Scientist: A phenylalanine on a strand, beside a helix rich in charged residues, marks this site on 4a-hydroxytetrahydrobiopterin dehydratase from Pseudomonadota.

The target is: MADMPAGWEARGKPPTLFRRFAFGGYGETRAFLDALAALSEETGIHPQNINFGTTYANVTLEAADGVSLNEADTEFARRIDALAEGR

The starting binder, a nanobody, is: EVQLVESGGGLVQPGGSLTLSCAASGFTFSDFEMAWYRQAPGKKRELVAGIARSGTTRYADSVKGRFTISRDNAKNSVYLQMNSLRAEDTAVYYCAAFGIDYDRGRWSKYWGQGTLVTVSS

This is the structural model for those sequences.
Amino acid sequence: MADMPAGWEARGKPPTLFRRFAFGGYGETRAFLDALAALSEETGIHPQNINFGTTYANVTLEAADGVSLNEADTEFARRIDALAEGR
Amino acid sequence: EVQLVESGGGLVQPGGSLTLSCAASGFTFSDFEMAWYRQAPGKKRELVAGIARSGTTRYADSVKGRFTISRDNAKNSVYLQMNSLRAEDTAVYYCAAFGIDYDRGRWSKYWGQGTLVTVSS
């Protein structure tokens, strides 16, 4: 089992990782989302779901193999966490 | 309201060439990366080629040097030039779009209906 990154919840079947990110305003929320889009382009890994508003983004990641969460899944989650730091 | 419409599929001889096109509507095309995927019978869908919002391209190893992806943001279109076609390239080819849809408030993945490419003598 991969280590669970802080702030993320494992949910569902097949398993997913979920985290809600909160921001002070739309500018910060938009900047986070633009950075996440760039990360997805770089890695080829796309979140299963993102929903956002002016001050938040809810991010859901599915297991890459469709069966269980592994180190690639948790590493991607940690990279997303880094995008949110200082925002 | 979102549409990805592929065209250009068909029957072609080995060694031949084919150009696929995909016309997009109903979302802000320039905010999305675009890709071509393919699926042969009994196999998983696989990435063939992708093109970032910036125009940076990526290719599956099996098609490097033979296929070229391009995009035209003014025409909301993405293309796949396929050269030196082989029997193993036979598949349904799908246009895909991935990105943040700021108008809808979510990450979105859009797919076309697919176009069949058959490489056979």
């Amino acid at each position: 089992m991969a280590d669970m990154p802080a702030g993320w919840e494992a949910r569902g079947k097949p398993p997913t990782l979920f985290r809600r990110f909160a921001f002070g305003g739309y500018g910060e929320t938009r900047a986070f989302l633009d950075a996440l889009a760039a990360l997805s382009e770089e890695t080829g890994i796309h979140p299963q779901n993102i929903n956002f508003g002016t001050t938040y983004a809810n991010v859901t990641l599915e297991a890459a193999d469709g069966v269980s969460l592994n180190e690639a899944d948790t590493e991607f989650a940690r990279r997303i966490d880094a995008l949110a730091e200082g925002r | 309201e979102v549409q990805l419409v592929e065209s250009g599929g068909g029957l072609v001889q080995p060694g031949g060439s084919l150009t696929l096109s995909c016309a997009a509507s109903g979302f802000t095309f320039s905010d999305f990366e675009m890709a071509w995927y393919r699926q042969a019978p009994g196999k998983k869908r696989e990435l063939v080629a992708g093109i970032a919002r910036s125009g940076t391209t990526r290719y599956a190893d099996s098609v490097k040097g033979r296929f070229t992806i391009s995009r035209d943001n003014a025409k909301n279109s993405v293309y796949l030039q396929m050269n030196s076609l082989r029997a193993e390239d036979t598949a349904v080819y799908y246009c895909a779009a991935f990105g943040i849809d700021y108008d809808r408030g979510r990450w979105s993945k859009y797919w076309g209906q697919g176009t069949l490419v058959t490489v056979s003598s």

Colleague: All structures and binding effects here are computed, not measured. Numbering is sequential along each chain, with no antibody scheme.

Scientist: Say what E33D+R106F does to the interaction with the target.

Colleague: It is predicted to loosen it greatly. The binder's Glu33, in CDR1, hydrogen-bonds to target His46, while its Arg106, in CDR3, only grazes the strand. The mutant cannot be placed reliably, so contacts cannot tell us which mutation is responsible.

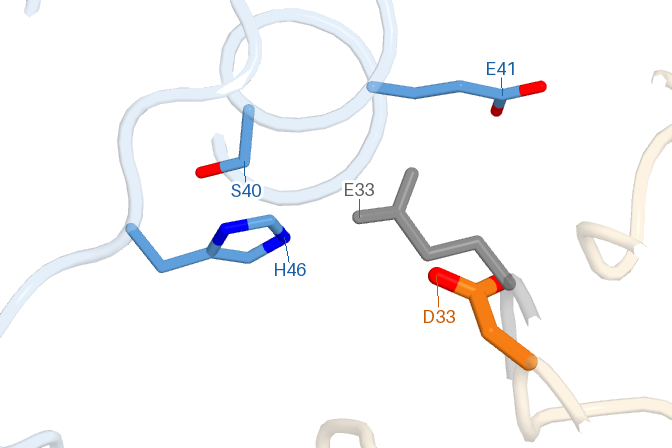
E33D near target Ser40, Glu41 and His46, with the old side chain gray, the new one orange and target residues blue. In every panel, a dashed line is a polar contact in that particular model; some don't hold up in repeat predictions, and the text doesn't count them.

Scientist: Any binding penalty from R53H+G105L?

Colleague: Yes, a predicted penalty. In CDR2, histidine still hydrogen-bonds to target Glu41 but lacks arginine's salt bridge. In CDR3, leucine rests against target Phe52 but loses glycine's backbone hydrogen bond to it. Either loss could matter.

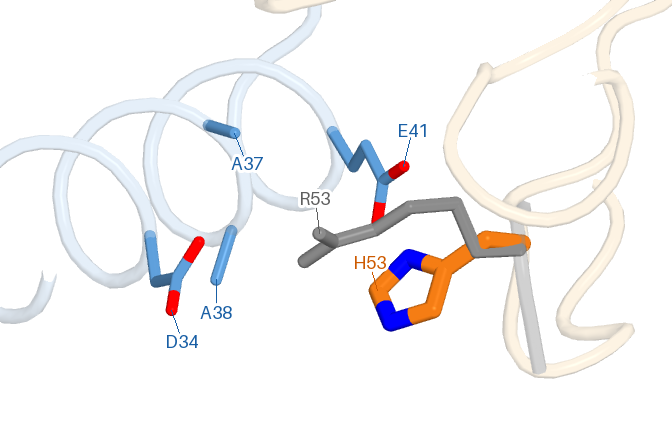
R53H near target Asp34, Ala37 and Glu41.

Scientist: Would I100L+W107Y likely compromise the binder's hold?

Colleague: Yes, a weaker hold is expected. In CDR3, Leu100 still meets target Leu33 and Phe52 but misses Ile50, while Tyr107 keeps tryptophan's contacts. Binder Tyr102 also loses its hydrogen bond to the backbone of target Asp34.

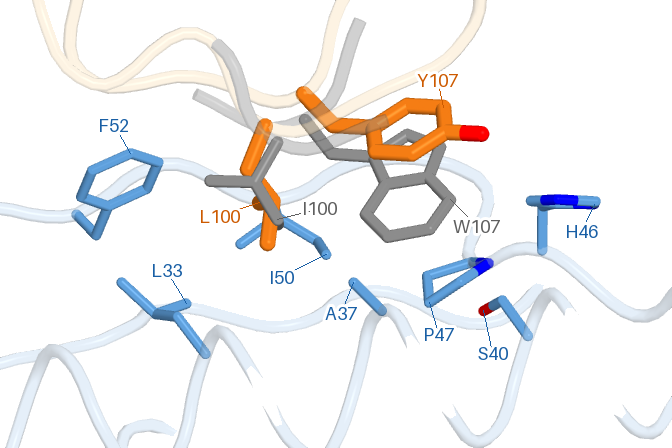
I100L+W107Y near target Leu33, His46, Ile50 and Phe52.

Scientist: Say what G105M does to the interaction.

Colleague: It tightens the modelled interaction, and this becomes the working design. Methionine keeps glycine's backbone hydrogen bond with target Phe52 and adds packing against Phe52 and Gly53. Its flexible, unbranched chain may suit the strand better than leucine's.

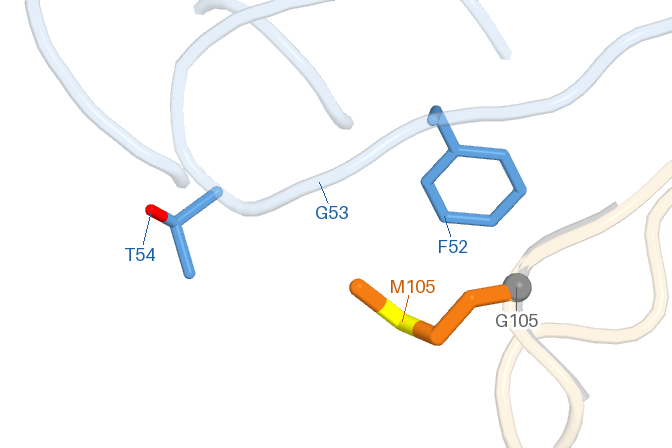
G105M near target Phe52, Gly53 and Thr54.

Scientist: Any penalty from W107T?

Colleague: Yes, predicted binding weakens. Threonine keeps the backbone pairing with target Ile50 and adds a hydrogen bond there, but gives up tryptophan's packing against target His46. Binder Met105 loses its backbone bond too. The broad ring seems worth more than the added polar contact.

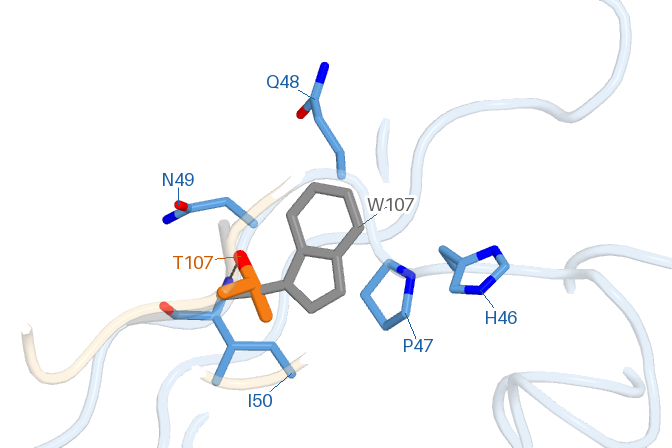
W107T near target His46, Pro47 and Ile50.

Scientist: Would E33N+A52R compromise the hold?

Colleague: Yes, severely, by prediction. Binder Asn33 lacks glutamate's hydrogen bond to target His46. In CDR2, Arg52 adds a bond to the backbone of target Glu41, but binder Arg53 loses its contacts there, salt bridge included. The new arginine may crowd out its neighbour.

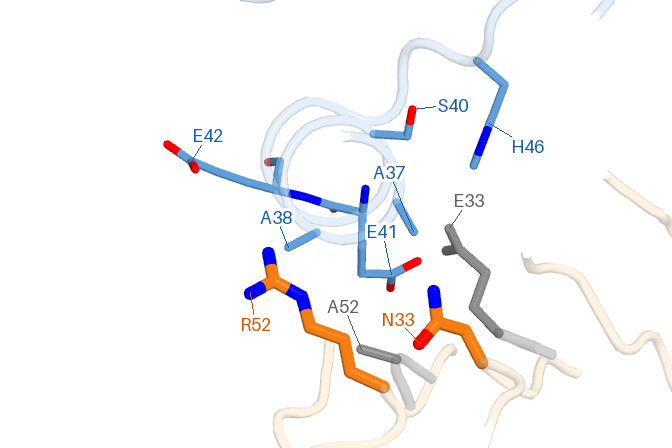
E33N+A52R near target Glu41, Glu42 and His46.

Scientist: What does Y102M do to the interaction?

Colleague: It loosens it sharply in the model. This CDR3 tyrosine lies against target Arg30, Leu33 and Phe52 and hydrogen-bonds to Asp34. Methionine only brushes the patch, and binder Met105 loses its backbone bond. Hydrophobicity alone appears insufficient.

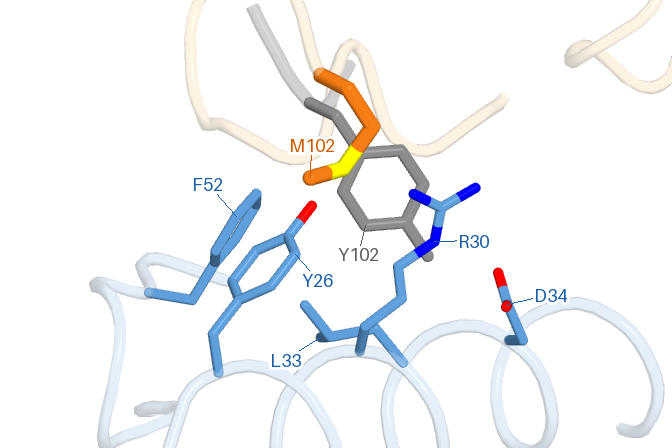
Y102M near target Arg30, Leu33, Asp34 and Phe52.

Scientist: Any binding cost to Y102K+R106Y?

Colleague: Yes, a large predicted cost. Lysine trades the ring's contacts for a positive charge near target Arg30, probably repelling it, while binder Tyr106 stays as peripheral as the arginine. The binder shifts, and its Met105 and Trp107 lose their backbone bonds to the strand.

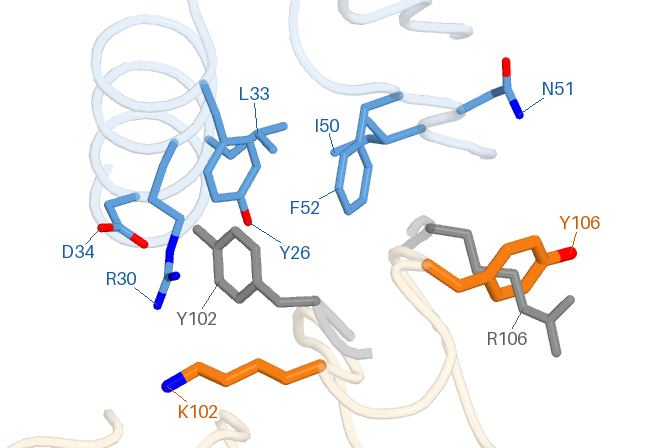
Y102K+R106Y near target Arg30, Asp34 and Phe52.

Scientist: Would E33S weaken the hold?

Colleague: Yes, that is the prediction. Serine removes a negative charge beside target Glu41, but also the packing there and the hydrogen bond to target His46. Glutamate's reach apparently outweighs the repulsion.

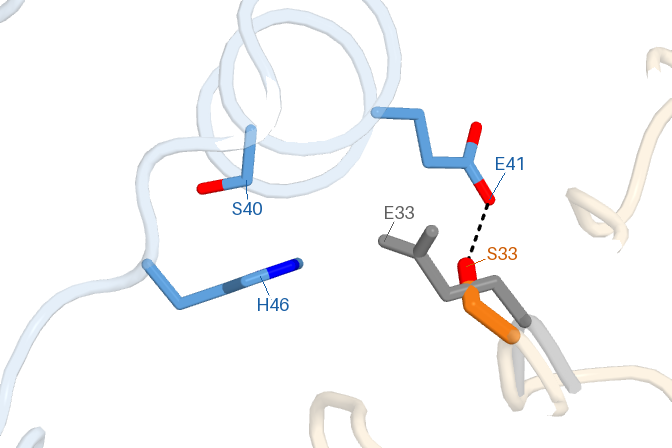
E33S near target Ser40, Glu41 and His46.

Scientist: Say what A52T+M105G does to the interaction.

Colleague: Nothing notable; the predicted interaction holds, and the working design stays. Glycine gives up methionine's packing, while threonine touches target Glu41 as alanine does. New contacts, from binder Arg53 to target Ala37 and binder Ile100 to target Ile50, may compensate.

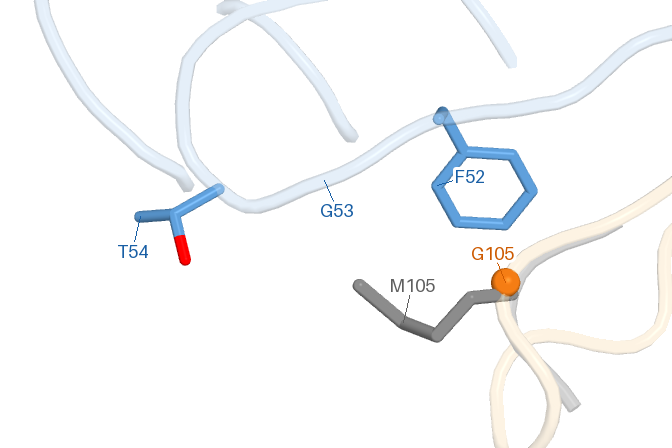
M105G near target Phe52, Gly53 and Thr54.

Scientist: Any penalty from R104G+M105G?

Colleague: Yes, computed binding is weaker. Methionine's packing goes again, and binder Tyr102 swaps a hydrogen bond to the target's Asp34 backbone for one to Arg30. Binder position 104 has no lasting contact either way, though the added glycines may make CDR3 too flexible.

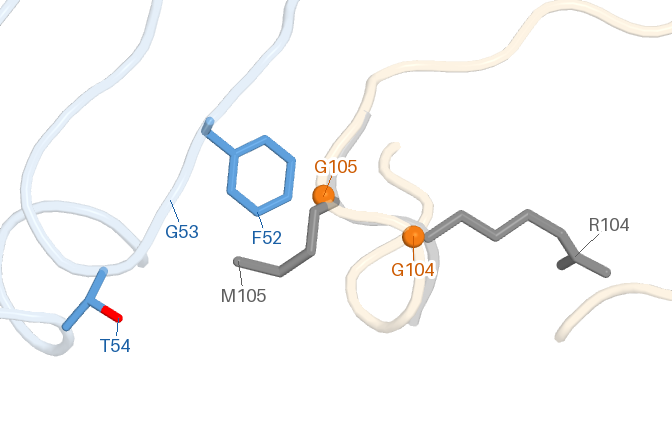
R104G+M105G with target Phe52, Gly53 and Thr54.

Scientist: Would E33R compromise the hold?

Colleague: Yes, a much weaker hold is expected. Arginine removes the like-charge pairing with target Glu41 and hydrogen-bonds to Ser40 and His46, which looks favourable. Binder Met105 loses its backbone bond, but the contacts don't fully explain so large a drop.

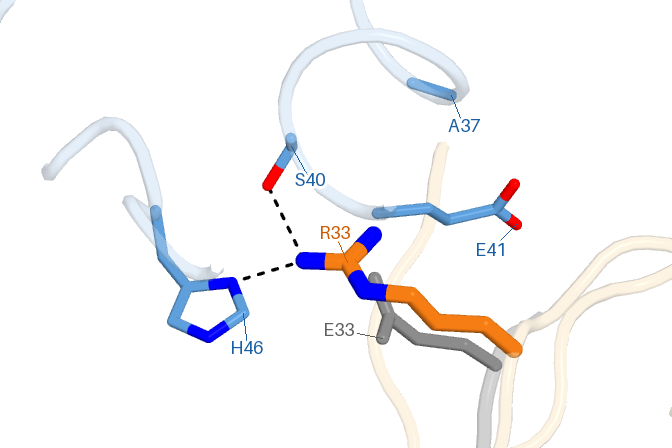
E33R near target Ser40, Glu41 and His46.

Scientist: What does F32Y+Y102W do to the interaction?

Colleague: It is predicted to tighten it, and both mutations enter the working design. Binder Trp102 lies against target Arg30 and Leu33, without tyrosine's bonds to Asp34 or contact with Phe52. Binder Arg58 gains hydrogen bonds to the backbone of target Glu42 and Thr43, while the binder's Met105 and Trp107 lose their strand pairing. Position 32, in CDR1, makes no consistent contact before or after, but neither mutation can be credited alone.

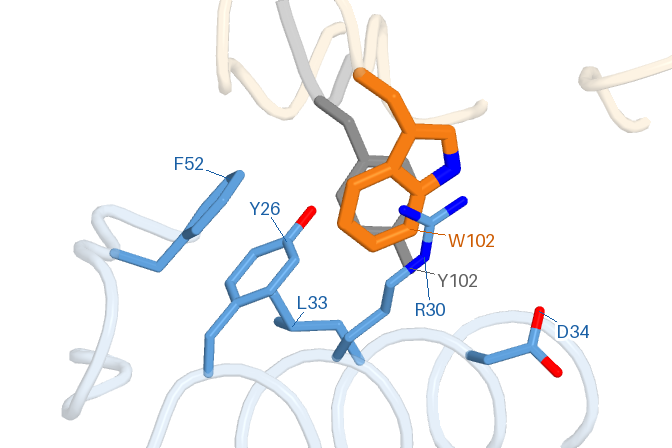
Y102W near target Arg30, Leu33, Asp34 and Phe52.

Scientist: Any binding penalty from A52I+S108G?

Colleague: None; it's a predicted bonus, and both join the working design. Isoleucine offers target Glu41 a larger surface than alanine, while CDR3 position 108 still makes no regular contact. Binder Trp102 now also reaches target Asp34 and Phe52, and binder Arg58 bonds to the backbone of target Glu41 instead of Thr43. That resettling may outweigh losses such as a salt bridge from binder Arg53 to target Asp34.

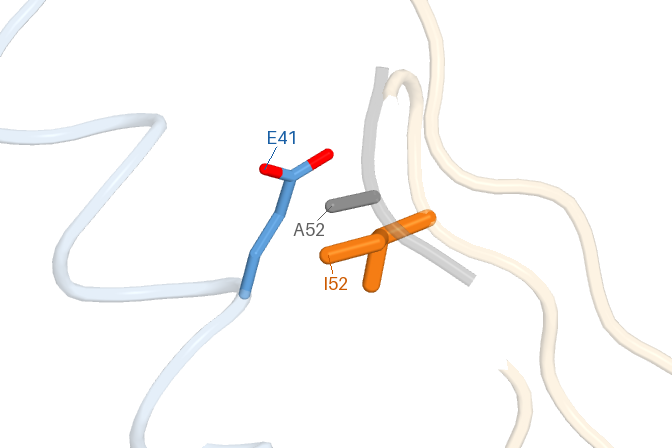
A52I near target Glu41.

Scientist: Would W102V compromise the hold?

Colleague: Yes, greatly, in the prediction. Tryptophan spans target Arg30, Leu33, Asp34 and Phe52, whereas valine hardly reaches the surface. It is probably too small to bridge helix and strand.

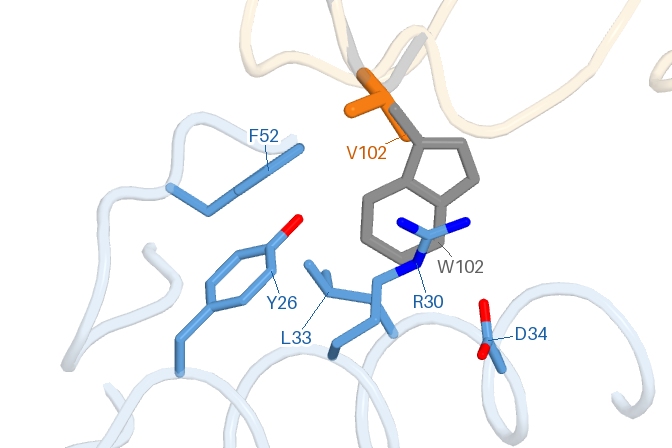
W102V near target Arg30, Leu33, Asp34 and Phe52.

Scientist: Say what E33V+W102L does to the interaction.

Colleague: The modelled interaction is far looser. Binder Glu33 only skims the target in the working design, so losing Trp102's broad packing is the likelier cause. With no dependable placement for the mutant, that remains an inference.

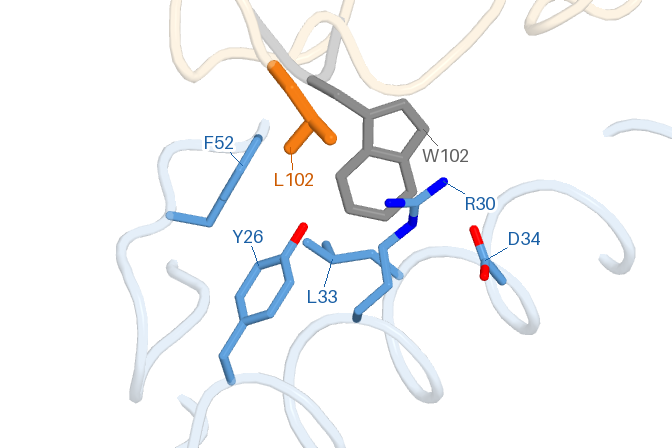
W102L with target Arg30, Leu33, Asp34 and Phe52.

Scientist: Any penalty from W102D?

Colleague: Yes, a heavy one is predicted. Aspartate forms a salt bridge with target Arg30 and a hydrogen bond to Tyr26, but tryptophan's packing disappears. Matching the charge seems a poor substitute for covering the patch.

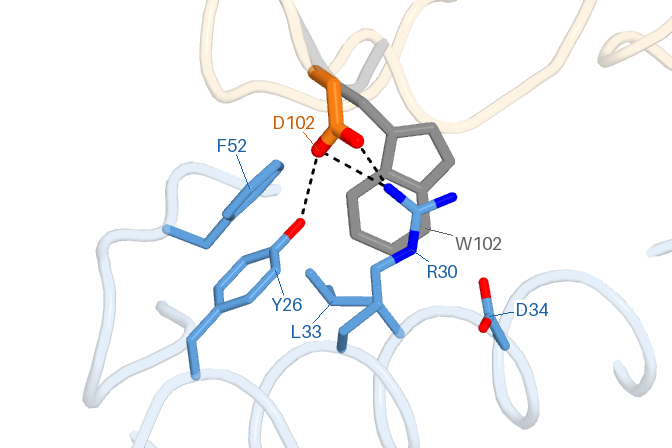
W102D near target Tyr26, Arg30 and Leu33.

Scientist: Would F98R+R106F compromise the hold?

Colleague: Yes, the computed hold is far weaker. In CDR3, Arg98 keeps phenylalanine's contact with target His46 and adds a hydrogen bond, while Phe106 remains marginal. However, binder Trp107 loses its contact with target His46 and its bond to Pro47, and binder Met105 loses its backbone bond. The pair may unseat the loop.

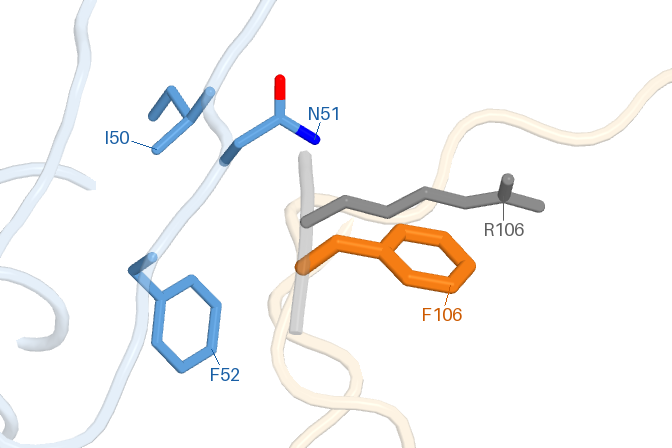
R106F near target Ile50, Asn51 and Phe52.

Scientist: What does W102E+M105N do to the interaction?

Colleague: It is expected to loosen it greatly. Glutamate hydrogen-bonds to target Tyr26 and forms a salt bridge with Arg30, but abandons Leu33, Asp34 and Phe52. Asparagine keeps methionine's contacts with target Phe52 but not Gly53. As with aspartate, lost ring packing probably matters.

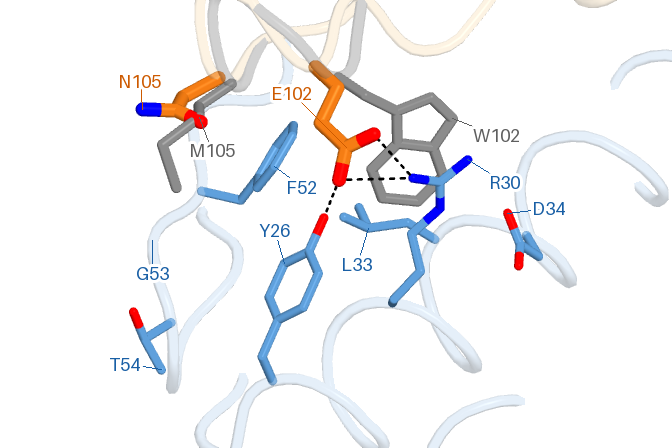
W102E+M105N near target Tyr26, Arg30, Phe52 and Gly53.

Scientist: Which design is best overall?

Colleague: The one carrying F32Y+A52I+Y102W+G105M+S108G, predicted to bind far better than the start, with a confidently modelled interface.

Its sequence is: EVQLVESGGGLVQPGGSLTLSCAASGFTFSDYEMAWYRQAPGKKRELVAGIIRSGTTRYADSVKGRFTISRDNAKNSVYLQMNSLRAEDTAVYYCAAFGIDWDRMRWGKYWGQGTLVTVSS

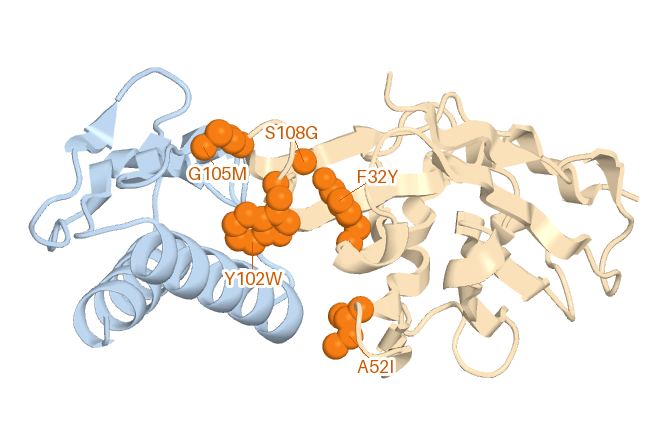
The final complex, with the target pale blue, the binder pale orange and side chains that differ from the start as orange spheres.

Scientist: So what does this target want from a binder?

Colleague: The predictions favour a large aromatic at binder position 102, covering target Arg30, Leu33, Asp34 and Phe52, with the binder's hydrophobic Ile100 alongside. Along the strand, they favour binder Met105 against target Phe52 and Gly53, and binder Trp107 against target His46, Pro47, Asn49 and Ile50. Both show their backbone pairing in the final model.

Target Glu41 is met by the binder's nonpolar Ile52, a salt bridge from Arg53 and a hydrogen bond from Arg58. Binder Phe98 rests on target His46, and binder Lys109 pairs with target Glu62. Binder Glu33 is favoured over every replacement tried, although its final contacts are too faint to explain why.

The predictions argue against aliphatic or charged side chains at binder position 102, a small one at 107, and changes that pull Arg53 off target Glu41. In these designs, a new hydrogen bond or salt bridge does not repay the loss of a well-packed aromatic ring.